# Fitting an antibody to a mixed polar and nonpolar surface

The site on our target, a Big-1 domain-containing protein from Streptomycetaceae, poses a problem of mixed chemistry. A loop of mostly small residues lies between a partly hydrophobic helix and strands bearing charged side chains. A binder must cover nonpolar surface while finding partners for the polar groups it buries.

Target sequence: MTSDKKPVQLTARTVSGHVVANAPISGDFEATLTDTDGKPIVGRQITFYSTASGQRVGSATTDQSGIAKLNSGSKILDPVIVASTLTTGCEARFEGDDEYQAASAHAGTAVGV

Starting antibody Fv: VH: QVQLVQSGAEVKKPGSSVKVSCKASGYSILIDYIHWVRQAPGQGLEWMGWILPYDGNTQYNEKFKGRVTITADKSTSTAYMELSSLRSEDTAVYYCARRHDEVLYWGQGTTVTVSS VL: DIQMTQSPSSLSASVGDRVTITCKASQNISNVLAWYQQKPGKAPKSLISSASTLQSGVPSRFSGSGSGTDFTLTISSLQPEDFATYFCQQQVLLPQTFGQGTKVEIK

Backbone model:
């Protein structure tokens, strides 16, 4: 690697409700962005994607703890895509910037039927 | 622009295994899911599974569970698919595909022929 | 598993014809559907994602529509290079599944 940019650590998880037939689905998508020493990286955009389709679910900015949270309960988010993402997996992506390298992470499936 | 180059055609006997490689060039594949899809002669496409090379996350089509293993070597930007206990029905072209955003970019395919 | 059913299985058409291919999902997949073109001996090529989003480098004569369970690929004026097999794919649940294909042949 010839990049002068610093490596990062990115993790992702879902805080999900149950996936049920014909019912609204709710849950949160979270990512944590830190440097290699575990220090939070603040003010950076994280974009969440459905693992199954690669479709963008939404984005959020890391807070003082390095955590970006996307609330899936919004009427703006398509419930079929949210359900797909919660059941097949979520990918969080940090595109990098002038200081930090890009990274991605997945959150595993969590299913309540 | 990422290009995927797969290993060459193989002829196998029933009961053996095959391991197909898929090497990315142009960009690192570490942050993109790599899919494996096969196509039997004159047939449609059948999804086999995927891997995220960055952390080794995998998912498999249950049809192949126990017979398929998908791996990646981050240092060489290469993904692998190994299919064991081969049968004549496994004769197919095997594709790797990189998902970037919503789009699959496909390797050239690897023909695997299983015959006695 | 989500079953994807294409119609027709094959069709014959002339250069300049409007061609319509349909894809039906066994359950609601929202707009999470892709279309591919495949020529003999070649890997599939992505045409459309999210039911209607045309991919870079794909001619504007291709279009996609639909949501839920019923989807359509349209070629507004068929060209010689469009004679191929077309597949739809649902990307909403695992295993991801493809339609059986529609072969478009020259009349």
């Amino acid at each position: 690697m010839t990049s002068d940019k610093k490596p990062v650590q990115l993790t992702a998880r879902t805080v999900s409700g149950h996936v049920v037939a014909n019912a609204p689905i709710s849950g949160d998508f979270e990512a944590t962005l830190t440097d290699t020493d575990g220090k939070p990286i603040v003010g950076r955009q994280i974009t969440f994607y459905s693992t199954a389709s690669g479709q963008r679910v939404g984005s959020a900015t890391t807070d003082q703890s390095g955590i970006a949270k996307l609330n899936s309960g919004s009427k703006i988010l398509d419930p079929v895509i949210v359900a797909s993402t919660l059941t097949t997996g979520c990918e969080a992506r940090f595109e990098g910037d002038d200081e930090y390298q890009a990274a991605s992470a997945h959150a595993g499936t969590a299913v309540g039927v | 622009q990422v290009q995927l180059v797969q290993s060459g055609a193989e002829v196998k006997k029933p009961g053996s295994s095959v391991k197909v490689s898929c090497k990315a060039s142009g960009y690192s594949i570490l942050i993109d899911y790599i899919h494996w899809v096969r196509q039997a002669p004159g047939q449609g496409l059948e999804w086999m599974g995927w891997i995220l090379p960055y952390d080794g996350n995998t998912q498999y089509n249950e049809k192949f569970k126990g017979r398929v293993t998908i791996t990646a070597d981050k240092s060489t930007s290469t993904a692998y698919m190994e299919l064991s206990s081969l049968r004549s029905e496994d004769t197919a072209v095997y594709y790797c595909a990189r998902r970037h955003d919503e789009v699959l970019y496909w390797g050239q395919g690897t023909t695997v022929t299983v015959s006695s | 598993d989500i079953q994807m059913t294409q119609s027709p299985s094959s069709l014959s058409a002339s250069v300049g014809d409007r061609v319509t291919i349909t894809c039906k999902a066994s359950q609601n997949i929202s707009n999470v559907l892709a279309w591919y073109q495949q020529k003999p001996g070649k890997a599939p090529k992505s045409l459309i994602s999210s039911a209607s989003t045309l991919q870079s480098g794909v001619p504007s004569r291709f279009s996609g529509s639909g949501s839920g369970t019923d989807f359509t690929l349209t070629i507004s004026s068929l060209q010689p290079e469009d004679f191929a097999t077309y597949f739809c794919q649902q990307q909403v649940l695992l295993p991801q599944t493809f339609g059986q294909g529609t072969k478009v042949e020259i009349k």

All structures and outcomes here are computed predictions, untested by experiment. Binder residues are marked HC (heavy chain) or LC (light chain), and unmarked residues belong to the target. Numbering runs sequentially along each chain. Each step is compared with the baseline, the best design so far.

## 1. HC L52F/E102K

HC Leu52 has no steady target contact, and HC Glu102 only brushes Ser53, Gly54 and Gln55. Bottom line on HC L52F/E102K: poorer predicted binding.

HC Phe52 grazes His106 and HC Lys102 rests on Gln55. Hydrogen bonds from HC Arg99 to the Thr51 backbone and from LC Asn31 to Gln55 disappear, which may outweigh the modest gains.

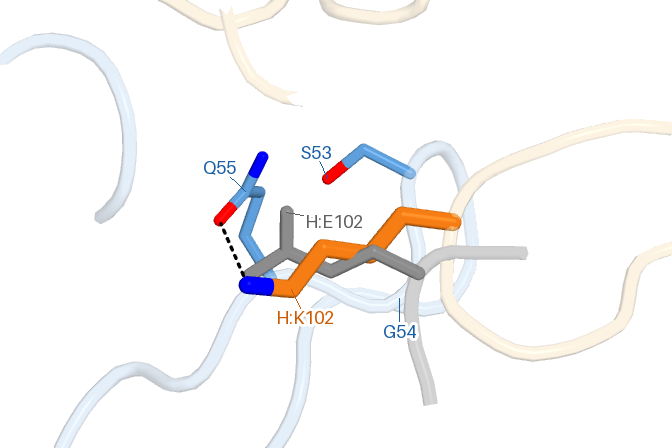
HC E102K beside Ser53, Gly54 and Gln55, with the old side chain gray, the new one orange and target residues blue. Throughout, dashed lines are the polar contacts of just the one model drawn; a bond that most other predictions lack is treated as absent in the text.

## 2. HC D55L, LC S50L

HC Asp55 makes no lasting contact, while LC Ser50 hydrogen-bonds to Gln55. The predicted call on this pair: no real difference.

HC Leu55 packs against Ala105 and His106. LC Leu50 still touches Gln55 but cannot hydrogen-bond through its side chain, and LC Asn31 loses its bond there too. Packing gained and polar contacts lost may roughly cancel. The baseline stays.

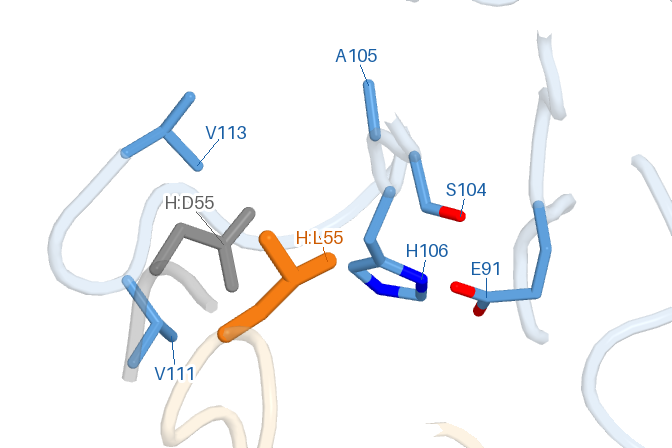
HC D55L near Glu91, Ser104, Ala105 and His106.

## 3. HC N57L/R99Y

HC Asn57 has no regular partner, while HC Arg99 hydrogen-bonds to the Thr51 backbone. HC N57L/R99Y is predicted to impair binding severely.

No reliable pose emerges. Arginine's flexible hydrogen-bond donor suits exposed backbone carbonyls, and a rigid tyrosine may be a poor substitute, although the other edit could also be responsible.

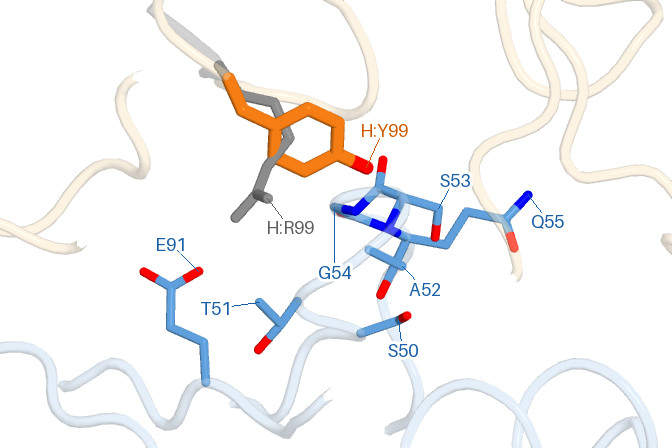
HC R99Y, laid onto the baseline pose, beside target residues Ser50 to Gln55 and Glu91.

## 4. LC V32S

LC Val32 packs against Gln55. With LC V32S, the binder is expected to bind about as strongly.

LC Ser32 hydrogen-bonds to Gln55 instead, apparently an even trade. An amide side chain offers both a face for packing and an edge for hydrogen bonding. The edit is not kept.

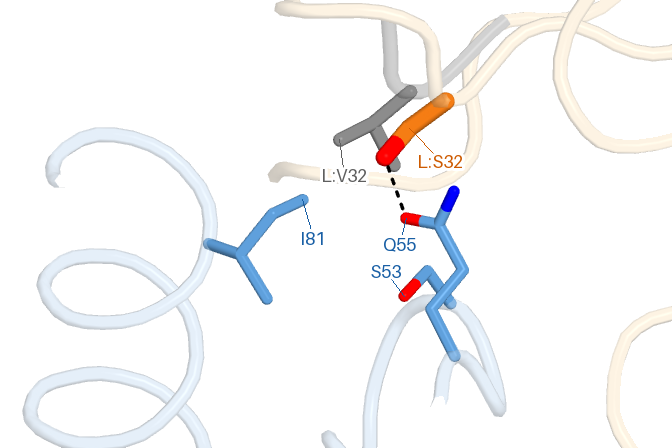
LC V32S with Ser53, Gln55 and Ile81.

## 5. HC L52M, LC V32K

HC Leu52 lacks a steady contact, and LC Val32 leans on Gln55. Bottom line on this pair: improved predicted binding, and both edits enter the baseline.

HC Met52 reaches Ser104. LC Lys32 packs along Ser53, Gln55 and Ile81 and hydrogen-bonds to Gln55, which loses its bonds to LC Asn31 and LC Ser50. HC Asp32 gains a salt bridge with Arg93. Lysine's long stem and polar tip plausibly combine what valine and serine offer separately, but we cannot divide the credit between the edits.

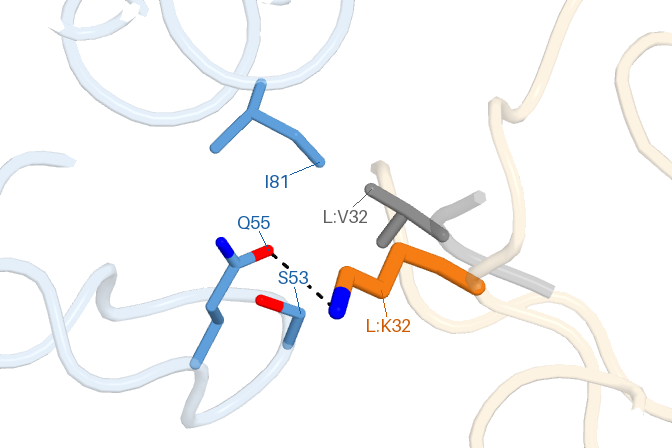
LC V32K with Ser53, Gln55 and Ile81.

## 6. HC Y54L, LC S30D

HC Tyr54 lies on Ala103 and Ser104. LC Ser30 hydrogen-bonds to Asp78 and touches Val80. The predicted call: much worse.

The complex cannot be placed with confidence. Putting a carboxylate beside Asp78 probably turns a hydrogen bond into repulsion, and losing the ring at HC 54 may add to the cost.

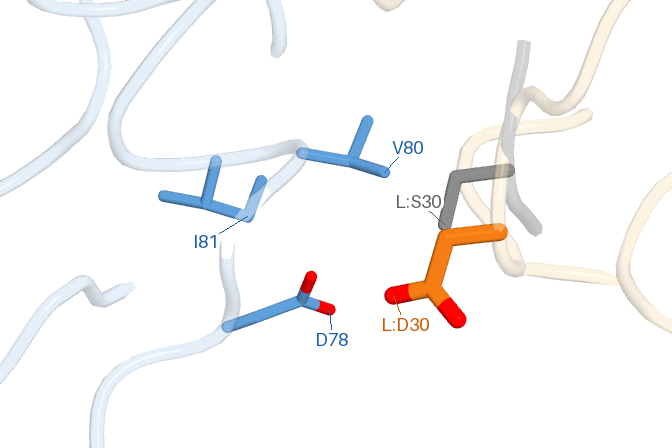
LC S30D near Asp78, Val80 and Ile81.

## 7. LC V92A

LC Val92 hydrogen-bonds to Ser84 through its backbone. LC V92A is expected to impair binding.

LC Ala92 keeps that bond, but LC Gln91 stops packing on Ser53 and LC Leu93 moves from Thr87 to Ser84. Valine's branched side chain may help hold this binder loop in shape.

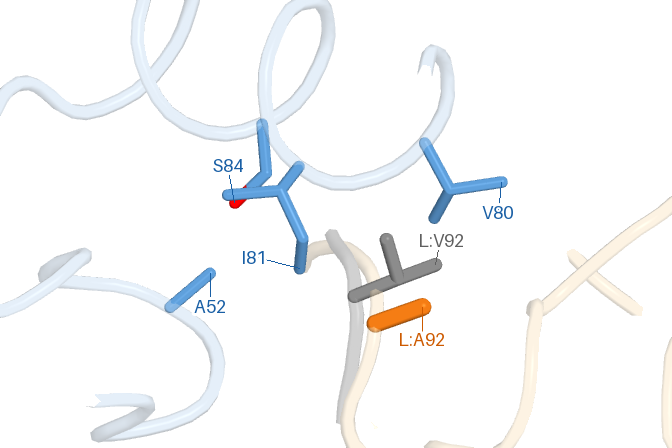
LC V92A among Ala52, Val80, Ile81 and Ser84.

## 8. HC N57D, LC V92F

HC Asn57 just grazes His106, and LC Val92 makes its backbone bond to Ser84. Edited this way, the binder is predicted to bind far less strongly.

There is no trustworthy pose to inspect. Phenylalanine may crowd the target helix, or the new negative charge may be unwelcome in the neighborhood of Glu91.

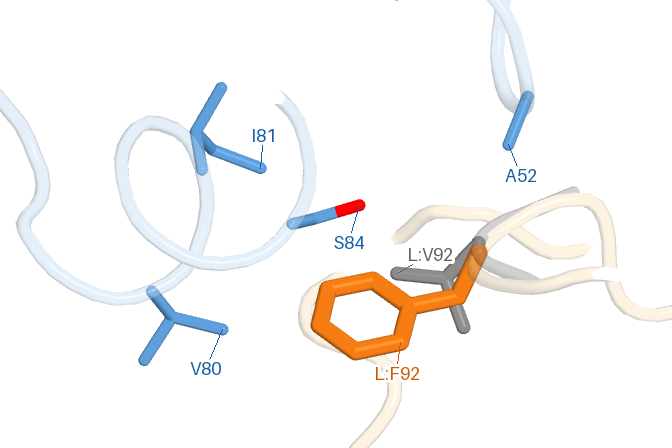
LC V92F among Ala52, Val80, Ile81 and Ser84.

## 9. HC Y54M, LC V92A

HC Tyr54 covers Ala103 and Ser104, while the LC Val92 backbone bonds to Ser84. Bottom line: much poorer predicted binding.

HC Met54 hardly reaches Ser104, LC Ala92 keeps the backbone bond, and HC Ile31 leaves Arg93. New hydrogen bonds to His106 do not compensate. Because LC V92A alone costs less, the methionine probably adds harm, perhaps because this strand favors a flat ring.

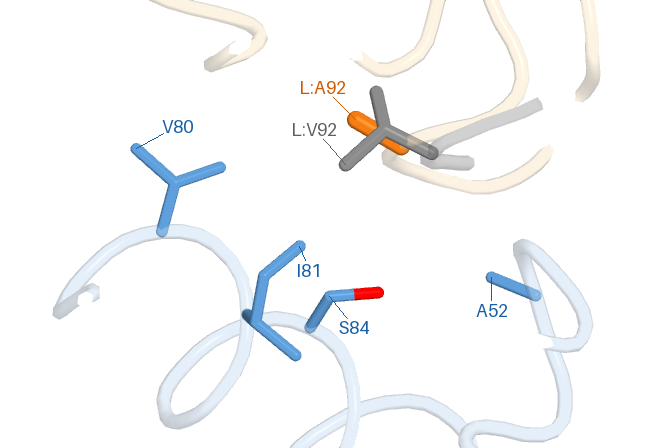
LC V92A with Ala52, Val80, Ile81 and Ser84.

## 10. LC S30M

LC Ser30 bonds to Asp78 and sits against Val80. The predicted call on LC S30M: worse.

LC Met30 packs on Val80 and Ser84, but the hydrogen bond is gone. This single edit suggests that partnering the carboxylate is worth more than extra nonpolar contact.

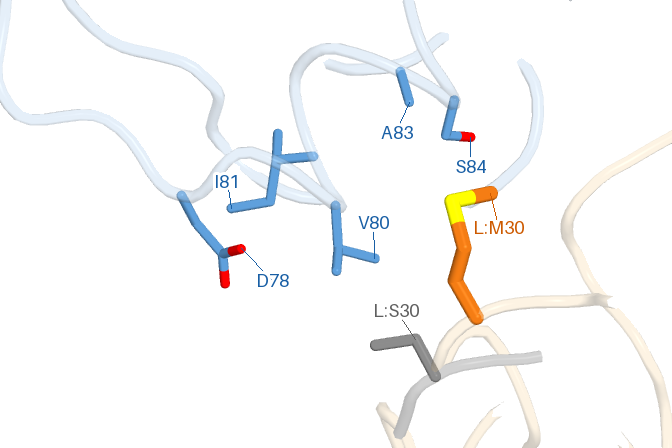
LC S30M near Asp78, Val80, Ile81, Ala83 and Ser84.

## 11. HC Y54H, LC Q91Y

HC Tyr54 packs on Ala103 and Ser104. LC Gln91 packs on Ser53 and shares a backbone-to-backbone hydrogen bond with it. This pair is predicted to improve binding, and both edits are carried forward.

HC His54 preserves the packing and adds a hydrogen bond to the Ser104 backbone. LC Tyr91 packs on Ser53, though the backbone bond is not seen in this model, and LC Val92 now meets Val80. A compact polar ring may suit the strand, but either edit could supply the gain.

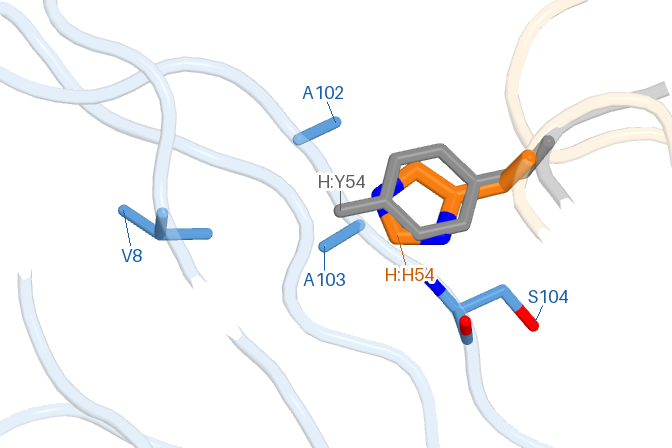
HC Y54H with Val8, Ala102, Ala103 and Ser104.

## 12. HC I31G/N57L

HC Ile31 packs across Arg93, Ala102, Ala103 and Ser104, and its backbone bonds to Arg93. HC Asn57 skims Glu91 and His106. With HC I31G/N57L, the binder is expected to bind far less strongly.

The pose becomes uncertain. Glycine removes a well-connected side chain and may loosen the loop. However, HC N57L also features in step 3, so it remains a suspect.

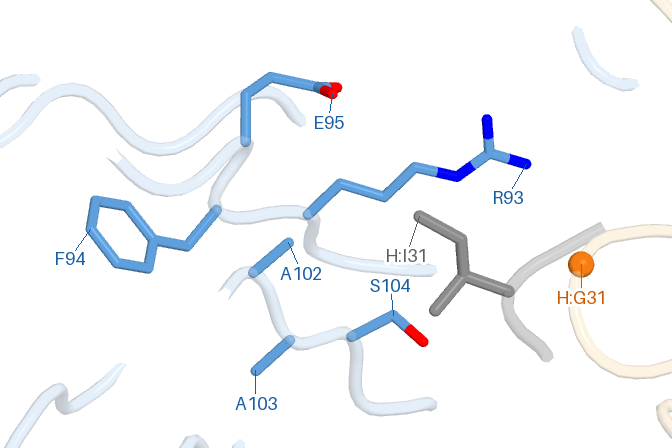
HC I31G near Arg93, Ala102, Ala103 and Ser104.

## 13. HC W50V, LC V92F

HC Trp50 lies against Thr51 and Ala52. LC Val92 touches Val80 and bonds to Ser84 through its backbone. Bottom line: much poorer predicted binding.

Again no dependable pose appears. Shrinking the tryptophan could leave a gap over the target loop, while phenylalanine could crowd the helix, as suspected in step 8.

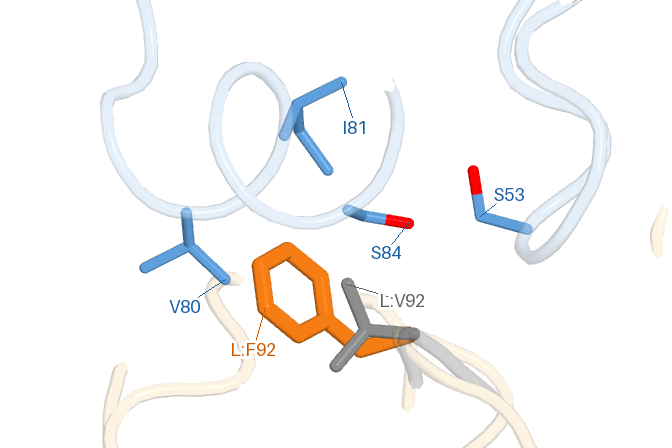
LC V92F, laid onto the baseline pose, with Ser53, Val80, Ile81 and Ser84.

## 14. LC L94F

LC Leu94 packs on Thr88. The predicted call on LC L94F: better, making it the new baseline.

LC Phe94 keeps Thr88 and also reaches Thr51 and Ala52. The broader ring probably fills space between the target's helix and loop. HC Tyr33 also swaps its hydrogen bond to Glu91 for bonds to Thr51 and His106, so some benefit may be indirect.

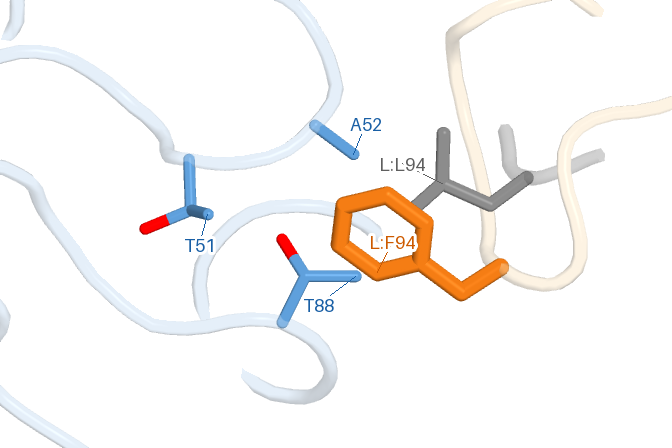
LC L94F with Thr51, Ala52 and Thr88.

## 15. HC Y33F, LC S30I

HC Tyr33 packs on Thr51, Glu91 and His106, hydrogen-bonding to Thr51 and His106. LC Ser30 bonds to Asp78 and touches Val80. This pair is expected to impair binding severely.

HC Phe33 retains the packing, and LC Ile30 contacts Asp78, Val80 and Ile81, but neither makes the old hydrogen bonds. Removing both hydroxyls likely leaves polar target groups covered and poorly partnered.

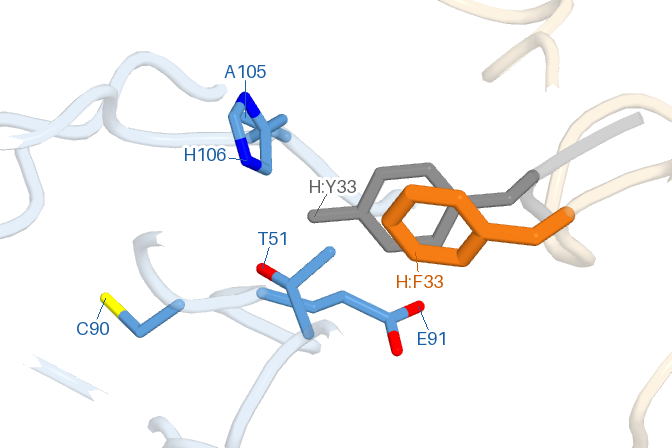
HC Y33F near Thr51, Glu91, Ala105 and His106.

## 16. LC Y91P/V92E

In the current baseline, LC Tyr91 packs on Ser53 and pairs with its backbone, while the LC Val92 backbone bonds to Ser84. With LC Y91P/V92E, the binder is predicted to bind far less strongly.

LC Pro91 touches Ser53 without the backbone bond. LC Glu92 hydrogen-bonds to the target's Ser50, Ser53 and Ser84, yet the pose shifts and heavy-chain contacts with Glu91, Ala102 and Ser104 are lost. Proline may distort the loop, and the new bonds may not repay the cost of burying a charge.

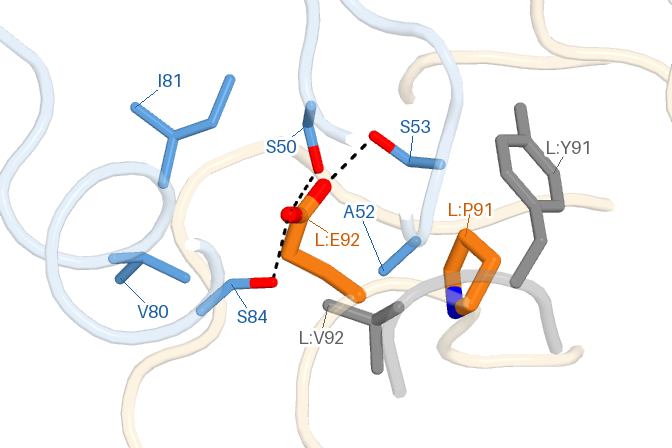
LC Y91P/V92E with the target's Ser50, Ala52, Ser53, Val80, Ile81 and Ser84.

## 17. HC Y33F/R99S

HC Tyr33 bonds to Thr51 and His106 and also packs on Glu91. HC Arg99 bonds to the backbone of Thr51 and Ala52. Bottom line on HC Y33F/R99S: much poorer predicted binding.

No convincing pose forms. Phenylalanine lacks the hydroxyl and serine lacks the reach, so the pair probably strips Thr51 of both polar partners.

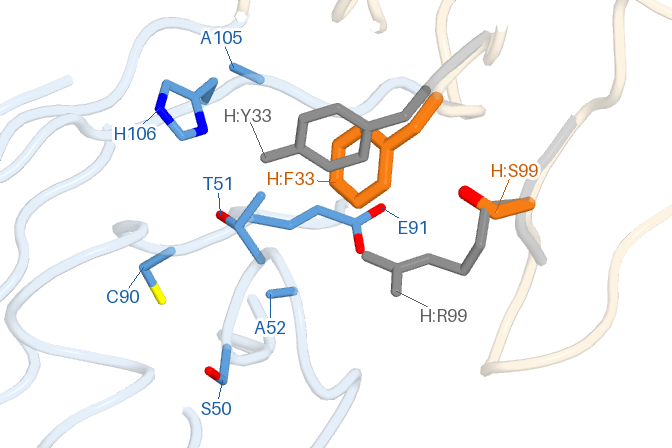
HC Y33F/R99S, laid onto the baseline pose, near Thr51, Ala52, Glu91 and His106.

## 18. HC Y33W

HC Tyr33 spans Thr51, Glu91 and His106, with hydrogen bonds to the first and last. The predicted call on HC Y33W: worse.

HC Trp33 packs on Thr51 and bonds to Glu91, but gives up His106 and both original hydrogen bonds. The larger ring seems to place its donor differently from tyrosine's hydroxyl.

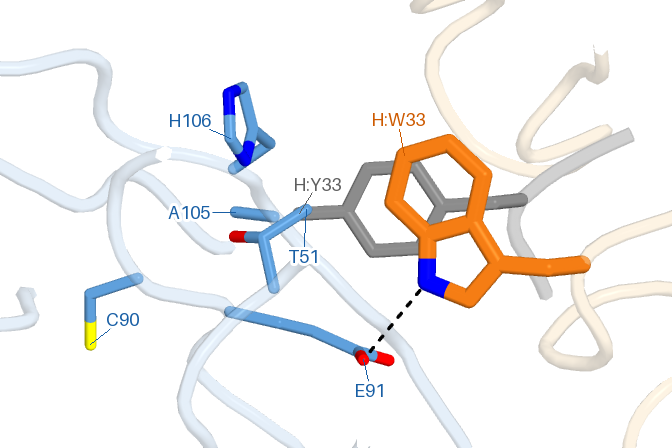
HC Y33W near Thr51, Glu91, Ala105 and His106.

## What this target wants

The best design comes from step 14 and carries HC L52M/Y54H and LC V32K/Q91Y/L94F. It is predicted to bind far better than the start, with a confidently modelled interface.

Final sequence: VH: QVQLVQSGAEVKKPGSSVKVSCKASGYSILIDYIHWVRQAPGQGLEWMGWIMPHDGNTQYNEKFKGRVTITADKSTSTAYMELSSLRSEDTAVYYCARRHDEVLYWGQGTTVTVSS VL: DIQMTQSPSSLSASVGDRVTITCKASQNISNKLAWYQQKPGKAPKSLISSASTLQSGVPSRFSGSGSGTDFTLTISSLQPEDFATYFCQQYVLFPQTFGQGTKVEIK

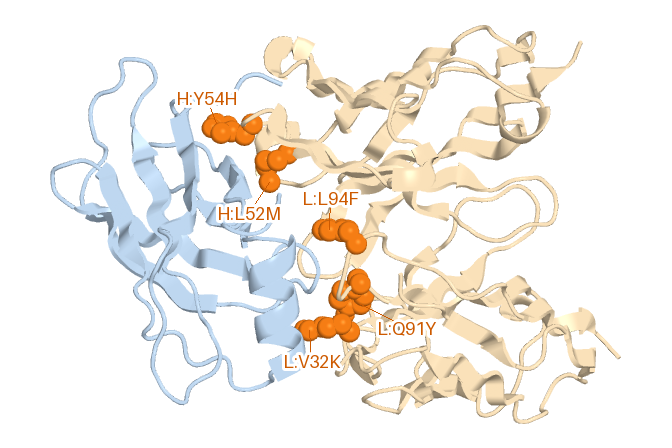
The final complex, with the target pale blue, the binder pale orange and side chains that differ from the start as orange spheres.

At the target's Thr51–Gln55 loop, the predictions favor hydrogen bonds framed by rings. HC Tyr33 links Thr51 to His106, HC Arg99 engages the backbone, and HC Trp50, LC Tyr91 and LC Phe94 supply packing. A long side chain with a polar tip, LC Lys32, connects Gln55 with Ile81.

Around the helix, they favor a small hydroxyl at LC 30 for Asp78 and a modest branched residue at LC 92. Along Ala102 to His106, they favor nonpolar HC Ile31 and HC Met52, with a polar ring at HC 54. Nearby, HC Asp101 forms a salt bridge with Arg93.

The best-isolated evidence supports phenylalanine at LC 94 and argues against methionine at LC 30, alanine at LC 92 and tryptophan at HC 33. Paired edits also caution against an acid facing Asp78, bulk or charge at LC 92, proline at LC 91, replacing HC Asn57, and shrinking HC Ile31, HC Trp50 or HC Arg99. Overall, the predictions favor adding packing where there is room while preserving the hydrogen bonds to Thr51 and Asp78.